Q: What chemical problem does this site pose for an antibody Fv? The target is a DUF2958 domain-containing protein from Alphaproteobacteria, possibly only one domain of it.
Target: MPQKLITKAIAGKLISNWDKDGDITPPVARIVSPVGGATWLLLCAKPEDPDIMFGLCDLGMGEPELGYVSLAELKAIRVPVRVRFGNENRKLGELPLERDLYFEATHPLMVYWQAAKDAGRIIEYPDKLKAAAAKLAESAGD
Starting heavy and light chains: VH: EVQLQESGAELMKPGASVKISCKATGYNITDYDTEWIKQRPGHSLEWIGEIYFGDGEIYYNEKVKGKVTFTADASSNTAYMQLSSLTSEDSAVYYCARGNFIMEYWGQGTTLTVSS VL: DIELTQSPATLSVTPGDSVSLSCRASQSLDANVHWYQQKSHESPRLLIKYIYVLESGIPSRFSGSGSGTDFTLSINSVETEDFGVYFCQQNLGDTYTFGGGTKLDIK

Here is the predicted structure of the unmutated complex.
């Protein structure tokens, strides 16, 4: 069985970020679909209702977006696993989403957002994130 | 409405085993952690552990390892805690609780008395 | 295990007094600090979650604050229904732990 998408320790970090600025605050957790390319970088959660989370969401359709997402909805997602067998496209089963156990954010959320806008998907290559950070610094004139 | 109903008080002899039940209503126990908490008279609360029935993940407080066993029955929507090799130190009130990261709903408590 | 130290152990007050109860942690806790009230012969009741967020139905005279290792529960104008024991609790570590409790008693 898969691990919990959000641990108690991660929930505390998400909640402590609720009032923090995404320009300086890194995402806490990376949630991924095991197939199909969907990815979520979670920044914060609402203290009154931690089911309500905010982050950078990419459903694998070329439109990464900042937005709210429900933890209950993420837990409920099942992604079909299909393989081609002769002329048939057979369903082997379904998989839940996973938390990336090795994720360590290297930049604030808004840097990931800029890089994702430029690429049409969430990307985490160091040179791409560095370029996105430089681009944001030029725009801010700081 | 979320409610947790625990089994009734138990009077036990040293060396015996006891199984405390926690019946949930208002939610499905497979969707949440079930927490177990011990409180000896005049003492603070002590976390015993948790079970997430969805994946069968169980965590025991190291202090009670080998003493307790968690199980659950989805068909009756009931969680269980078994205590083995009872001693007088096991005399306490035992609570079950449900939470979404925290313990929002508590059972009424089960008083266990172990006397020779 | 993360230790929580509550002080004072007992606090005797008259209804109408305002009080603050301290909880200190052996390490930094992010937002993973919660407060419970337990009246005699009752189950604990969640009062405050994530340092400062009141649980539904808890009167606004209760508030929480703090950061790092130092956390405070405050009761503005204690009422007779508030007497009992108050526990802080952390769930940052793999093992949940509770403070030893502060008994709020009538003077």

A: The site mixes two demands. Target lysines K4, K8, K13 and K75 bring positive charge, while I6, A9, A11, I15, L71 and several prolines offer greasy, fairly flat surface. A binder has to answer the charge without giving up close packing. In the starting model, heavy D33 and E50 form salt bridges with the lysines, heavy F101 covers the greasy patch, and the light chain lies along G12, I15, S16 and the P47 to P50 loop. Structures and binding changes alike are a prediction model's judgement, not laboratory results. Residues are numbered sequentially along each chain. Each mutant is compared with the reference, the best design so far, and replaces it only if it ranks higher.

Q: Start with light Y50R, in CDR-L2. What does Y50 do?

A: Y50 packs on target I15 and P50. With arginine there, the mutant is far less likely to bind, by the model, and the reference stays. R50 has no reliably placed contacts. Probably a charged side chain is a poor substitute for an aromatic ring against isoleucine and proline.

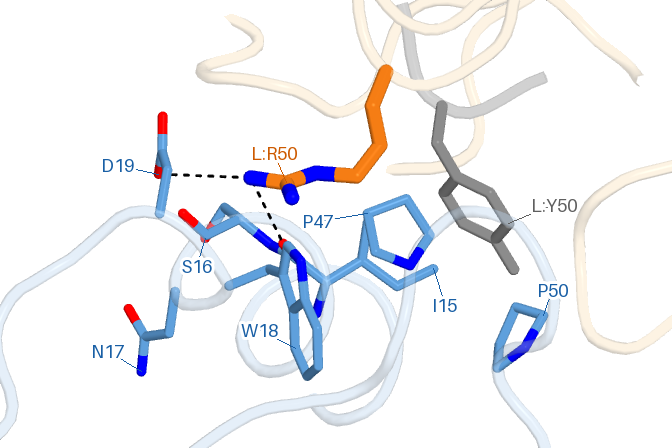
Light Y50R beside target I15 and P50, with the old side chain in gray, the new one in orange and target residues in blue. The close-ups each come from a single predicted structure, whose polar contacts are dashed; the text goes by what most predictions agree on, which may be fewer bonds.

Q: And light Y96V, in CDR-L3?

A: Y96 lies against target K8. Predicted affinity falls sharply with valine, so this change is dropped. The model gives V96 no dependable position at the interface. Valine is smaller and has no ring, which likely leaves too little surface to cover the lysine.

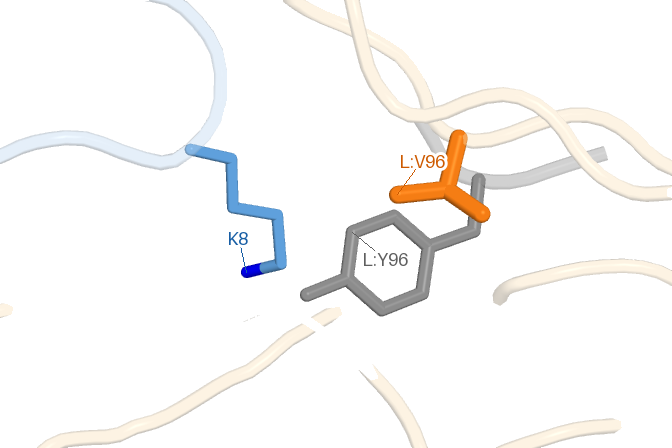
Light Y96V beside target K8.

Q: Light Y52E puts an acid in CDR-L2. What is there now?

A: Y52 packs on target P47. The swap leaves predicted affinity about level, which isn't enough to replace the reference. E52 makes no lasting contact with the target, and heavy D55 also loses its packing on M1. The ring's contact with P47 may simply contribute little in this model.

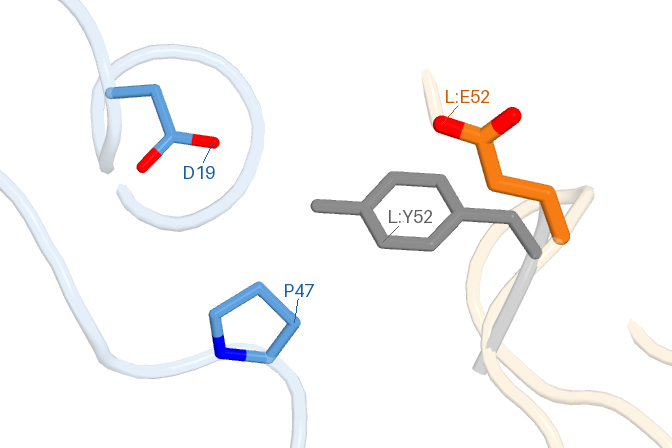
Light Y52E near target P47 and D19.

Q: What about light L92K, in CDR-L3? It looks odd beside so many lysines.

A: L92 packs on target A9, so the change trades a greasy contact for a positive charge. The modelled interaction nevertheless gets stronger, and L92K is carried forward. K92 only grazes A9. Elsewhere, light D30 now packs on target K13, while heavy F101 loses its contact with T7. These contacts don't clearly explain the gain.

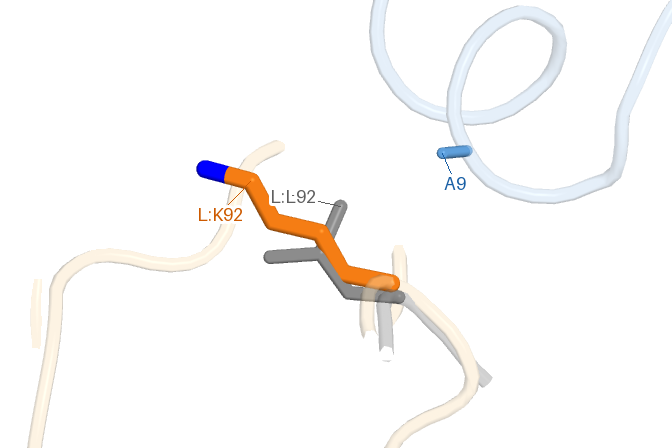
Light L92K beside target A9.

Q: With K92 in the reference, consider light A31L in CDR-L1. Is there room for a bigger side chain?

A: A31 sits closely against target G12, I15 and S16. Leucine is expected to reduce affinity severely, and the reference keeps its alanine. No trustworthy placement emerges for L31. Its extra bulk is the likely problem where a small residue already fits closely.

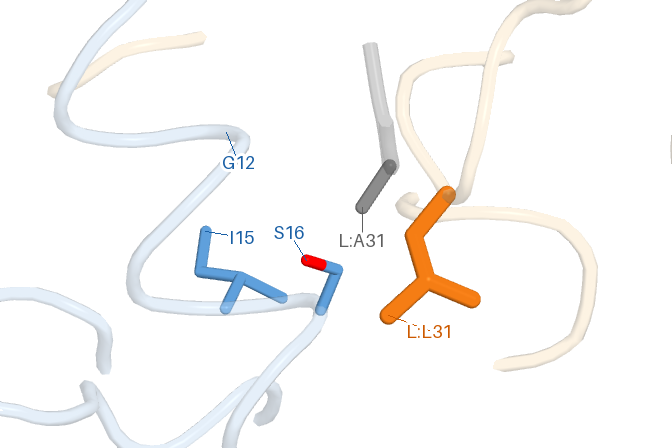
Light A31L beside target G12, I15 and S16.

Q: Next door is light N32E. Shouldn't an acid suit K8?

A: N32's side chain hydrogen-bonds to the backbone of K8, not to its charged end. The glutamate mutant ranks far lower and is set aside. The model no longer finds a convincing arrangement for this residue. Glutamate is longer and charged, so it may not replace the neutral asparagine in that bond, even with lysines nearby.

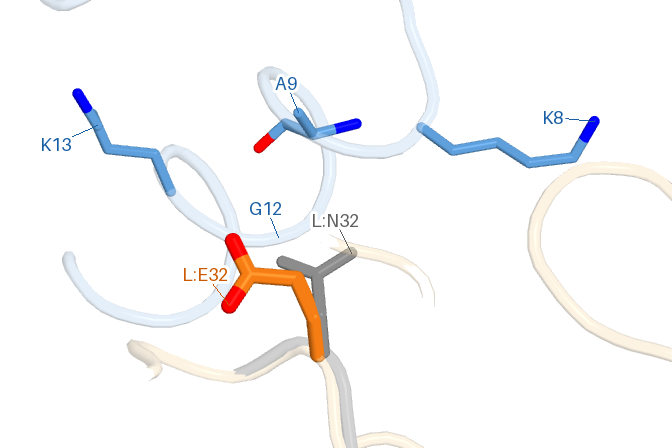
Light N32E, laid onto the earlier design's pose, beside target K8 and its neighbours.

Q: Light N91D also adds an acid, this time in CDR-L3. What does N91 touch?

A: It packs on target K8. Here the mutant ranks higher, and D91 joins K92 in the reference. D91 still packs on K8, and light Y52 is now modelled against P47. An acid beside a lysine is a plausible source of the gain, although no salt bridge is predicted.

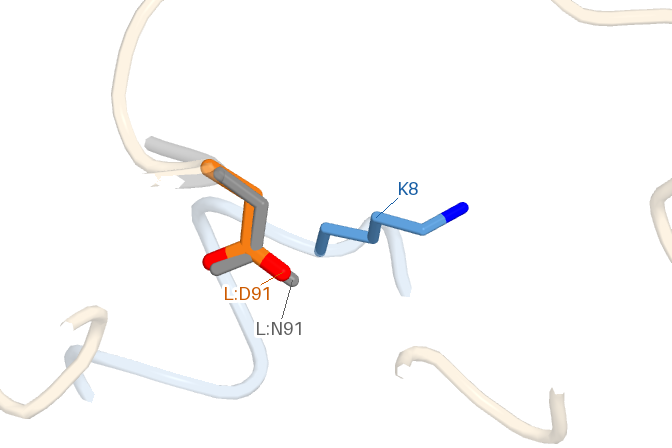
Light N91D beside target K8.

Q: Light D30T removes an acid from CDR-L1. How much does D30 matter?

A: D30 packs on target K13. Without it the mutant is much less likely to bind, by the model, so D30 stays. T30 only brushes G12 and K13. Light A31 loses its backbone hydrogen bond with G12, and light Y52 and V53 lose P47, although the light K49 side chain gains a hydrogen bond to the backbone of E48. Loss of negative charge near K13 is a likely contributor.

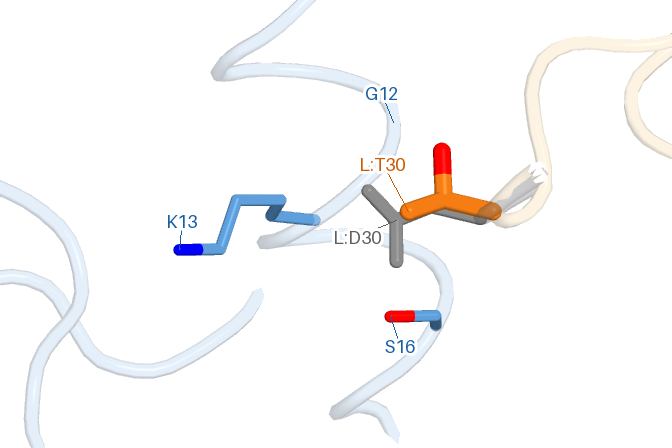
Light D30T beside target G12, K13 and S16.

Q: Now a double mutant: heavy E50Y in CDR-H2 with light A31N in CDR-L1. What do the two old residues hold?

A: Heavy E50 forms salt bridges with target K4 and K8. Light A31 packs on G12, I15 and S16 and shares a backbone hydrogen bond with G12. Together the changes weaken the modelled interaction drastically, and neither is kept. Both new residues lack a credible pose. Losing an acid that pairs with two lysines and enlarging a snug alanine could each hurt, but this mutant can't separate them.

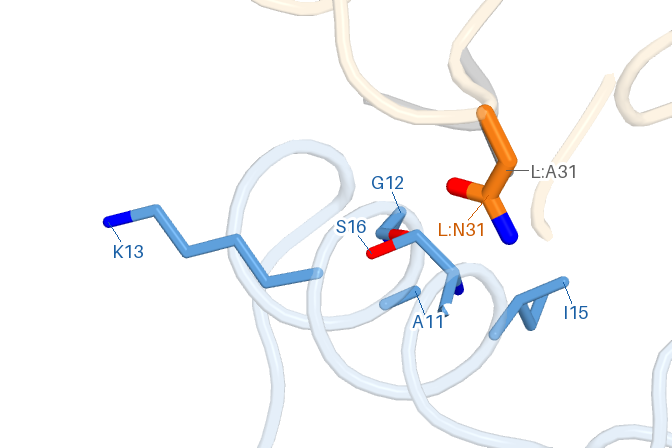
Light A31N, from the mutant that also carries heavy E50Y, laid onto the earlier design's pose beside target G12, I15 and S16.

Q: Heavy N100Y adds a ring to CDR-H3. Does N100 do much?

A: Very little: it just reaches target K75. Predicted affinity barely moves with tyrosine, and asparagine remains. Y100 gains a hydrogen bond with D51 and packs on L71. Those contacts look useful, yet the model gives them no clear credit, and the contacts don't say why.

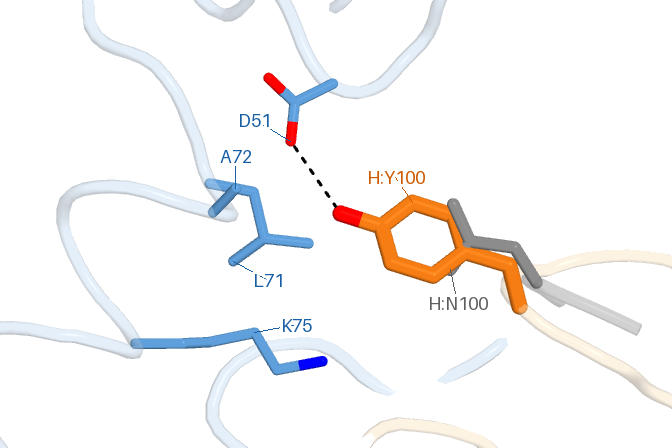
Heavy N100Y near target D51, L71 and K75.

Q: Another pair, both in CDR-H2: heavy D55L and heavy E57L. Isn't it risky to lose two acids near lysines?

A: D55 packs on target P2, and E57 has no settled partner. The pair is expected to enhance affinity, and both leucines enter the reference. L55 still packs on P2, while L57 now packs on Q3. Greasy side chains may suit this edge better than acids that form no salt bridge, but the pair doesn't show how much each leucine contributes.

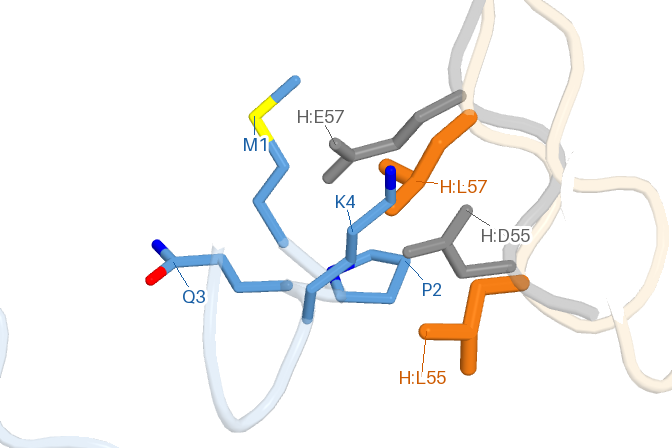
Heavy D55L and heavy E57L beside target P2 and Q3.

Q: With those leucines in place, does heavy N100Y deserve another look?

A: N100 now just reaches target K8 and K75. The retest again comes out roughly even, so the reference is unchanged. Y100 hydrogen-bonds with D51 and packs on it and on L71. As before, extra contacts bring no clear predicted benefit.

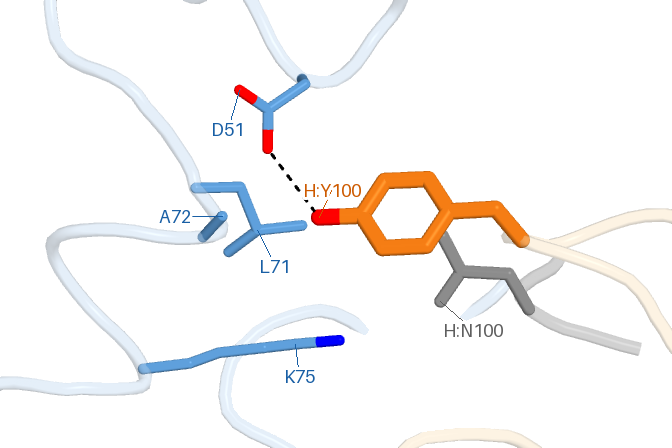
Heavy N100Y, in the reference with the CDR-H2 leucines, near target D51, L71 and K75.

Q: What of heavy D33W, in CDR-H1?

A: D33 forms salt bridges with target K4 and K8. Tryptophan sends the mutant far down the ranking, and D33 is retained. W33 can't be placed with any confidence. A large neutral ring can't supply the negative charge that pairs with both lysines, which is the likeliest reason.

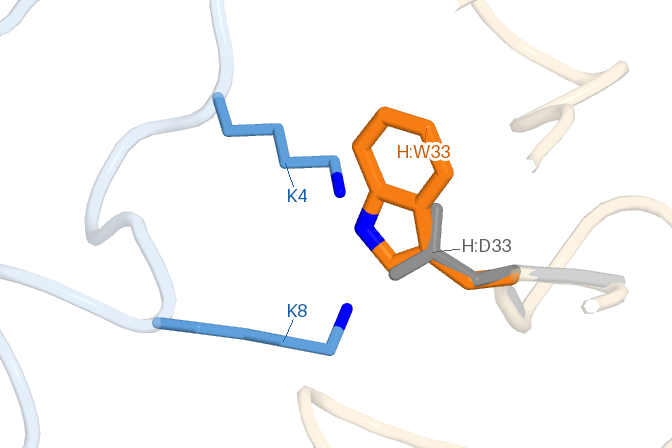
Heavy D33W, laid onto the earlier design's pose, beside target K4 and K8.

Q: And heavy E50K, this time with nothing else changed?

A: E50 forms salt bridges with the same two lysines, K4 and K8. Reversing its charge makes predicted affinity collapse, so E50 stays. The model offers no believable contacts for K50. Like charges facing each other would be expected to repel. The result also shows that position 50 is sensitive on its own, though with lysine rather than the tyrosine tried earlier.

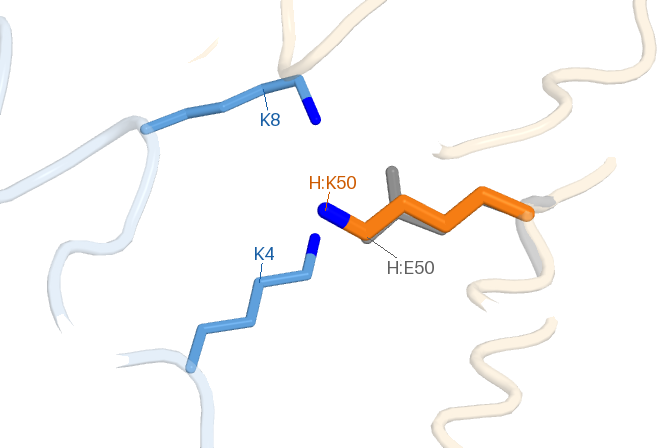
Heavy E50K, laid onto the earlier design's pose, beside target K4 and K8.

Q: Then heavy F53L in CDR-H2 together with heavy N100Y in CDR-H3?

A: F53 has no lasting contact with the target, and N100 only skims K8 and K75. The double mutant ranks about level with the reference and isn't adopted. L53 still finds no partner, Y100 only skims K8, D51, L71 and K75, and heavy F101 loses its packing on K8. Little is gained at either changed position, which fits the flat result.

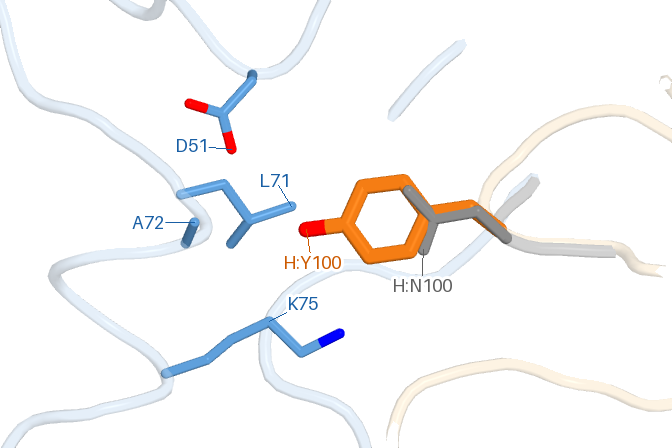
Heavy N100Y, from the mutant that also carries heavy F53L, near target D51, L71 and K75.

Q: Does heavy F53L alone behave differently?

A: The starting point is the same, a phenylalanine without a steady target contact. Alone, the change is close to neutral in the model, and F53 remains. L53 makes no steady contact either, although heavy L55 and L57 now also pack on K4. A position this far from the target plausibly has little direct influence.

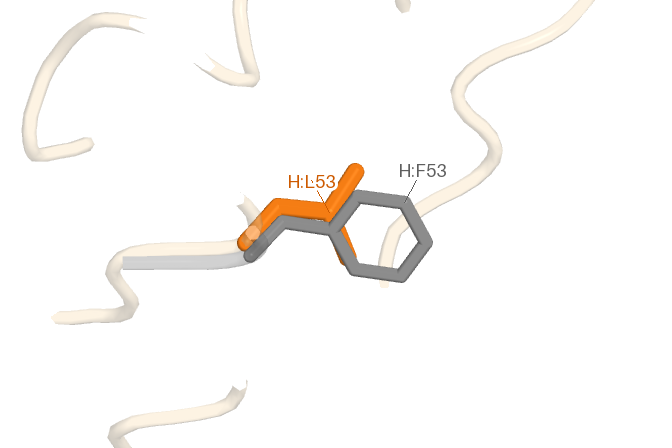
Heavy F53L, with no target residue close enough to be drawn.

Q: Light D30N and light A31I together change two neighbours in CDR-L1. What is at stake?

A: D30 packs on target K13. A31 packs on G12, I15 and S16 and keeps its backbone hydrogen bond with G12. The pair is predicted to bind far more weakly, and the reference stands. N30 merely grazes G12, K13 and S16, while I31 keeps G12 and S16 but loses I15 and the backbone bond. Light Y50 also loses P50. Lost charge and added bulk are both plausible causes, and the pair can't divide the blame.

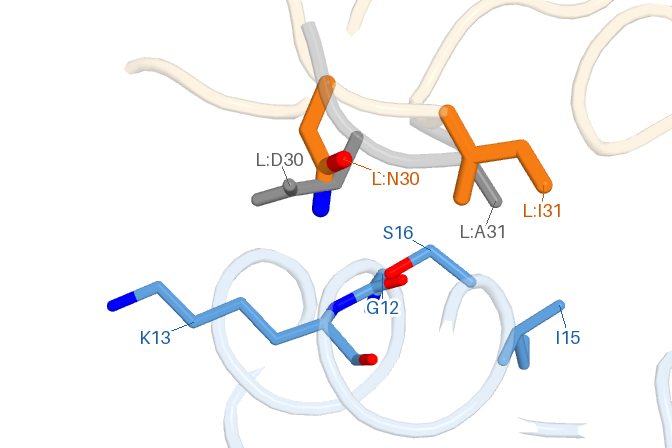
Light D30N and light A31I beside target G12, K13, I15 and S16.

Q: Which design is the overall best, then?

A: It is the reference carrying light L92K, light N91D, heavy D55L and heavy E57L. By the model it is far more likely to bind than the start. Heavy E35 is now also predicted to form a salt bridge with K8.
Best design, heavy and light chains: VH: EVQLQESGAELMKPGASVKISCKATGYNITDYDTEWIKQRPGHSLEWIGEIYFGLGLIYYNEKVKGKVTFTADASSNTAYMQLSSLTSEDSAVYYCARGNFIMEYWGQGTTLTVSS VL: DIELTQSPATLSVTPGDSVSLSCRASQSLDANVHWYQQKSHESPRLLIKYIYVLESGIPSRFSGSGSGTDFTLSINSVETEDFGVYFCQQDKGDTYTFGGGTKLDIK

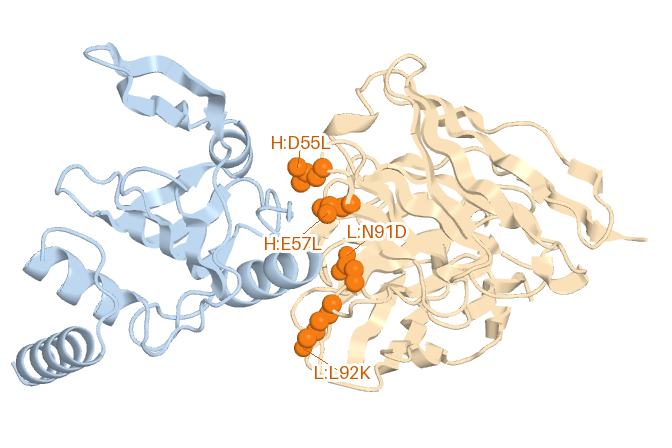
The whole complex, target in pale blue and binder in pale orange, with side chains that differ from the start as orange spheres.

Q: So what does this target want from a binder?

A: The predictions favor acids where they meet lysines: heavy D33 and E50 against K4 and K8, and light D91 against K8. Light D30 near K13 also seems worth keeping, since both mutants that lose its charge do badly, though one changes A31 too. Acid isn't a universal answer, because light N32 does better as a neutral polar residue bonded to K8's backbone.

Light Y50 and Y96 favor aromatic rings over the arginine and valine tried there. Light A31 should stay small: leucine alone fails, and asparagine and isoleucine fail in company. At the CDR-H2 edge, leucines at heavy 55 and 57 are favored as a pair. Light K92 helps in the model for reasons the contacts leave open.

Light Y52, heavy F53 and heavy N100 tolerate the changes tried, so they look like poor places to seek large gains. The main things to avoid are losing the acids that pair with K4 and K8, crowding G12, and assuming that every added contact improves predicted binding.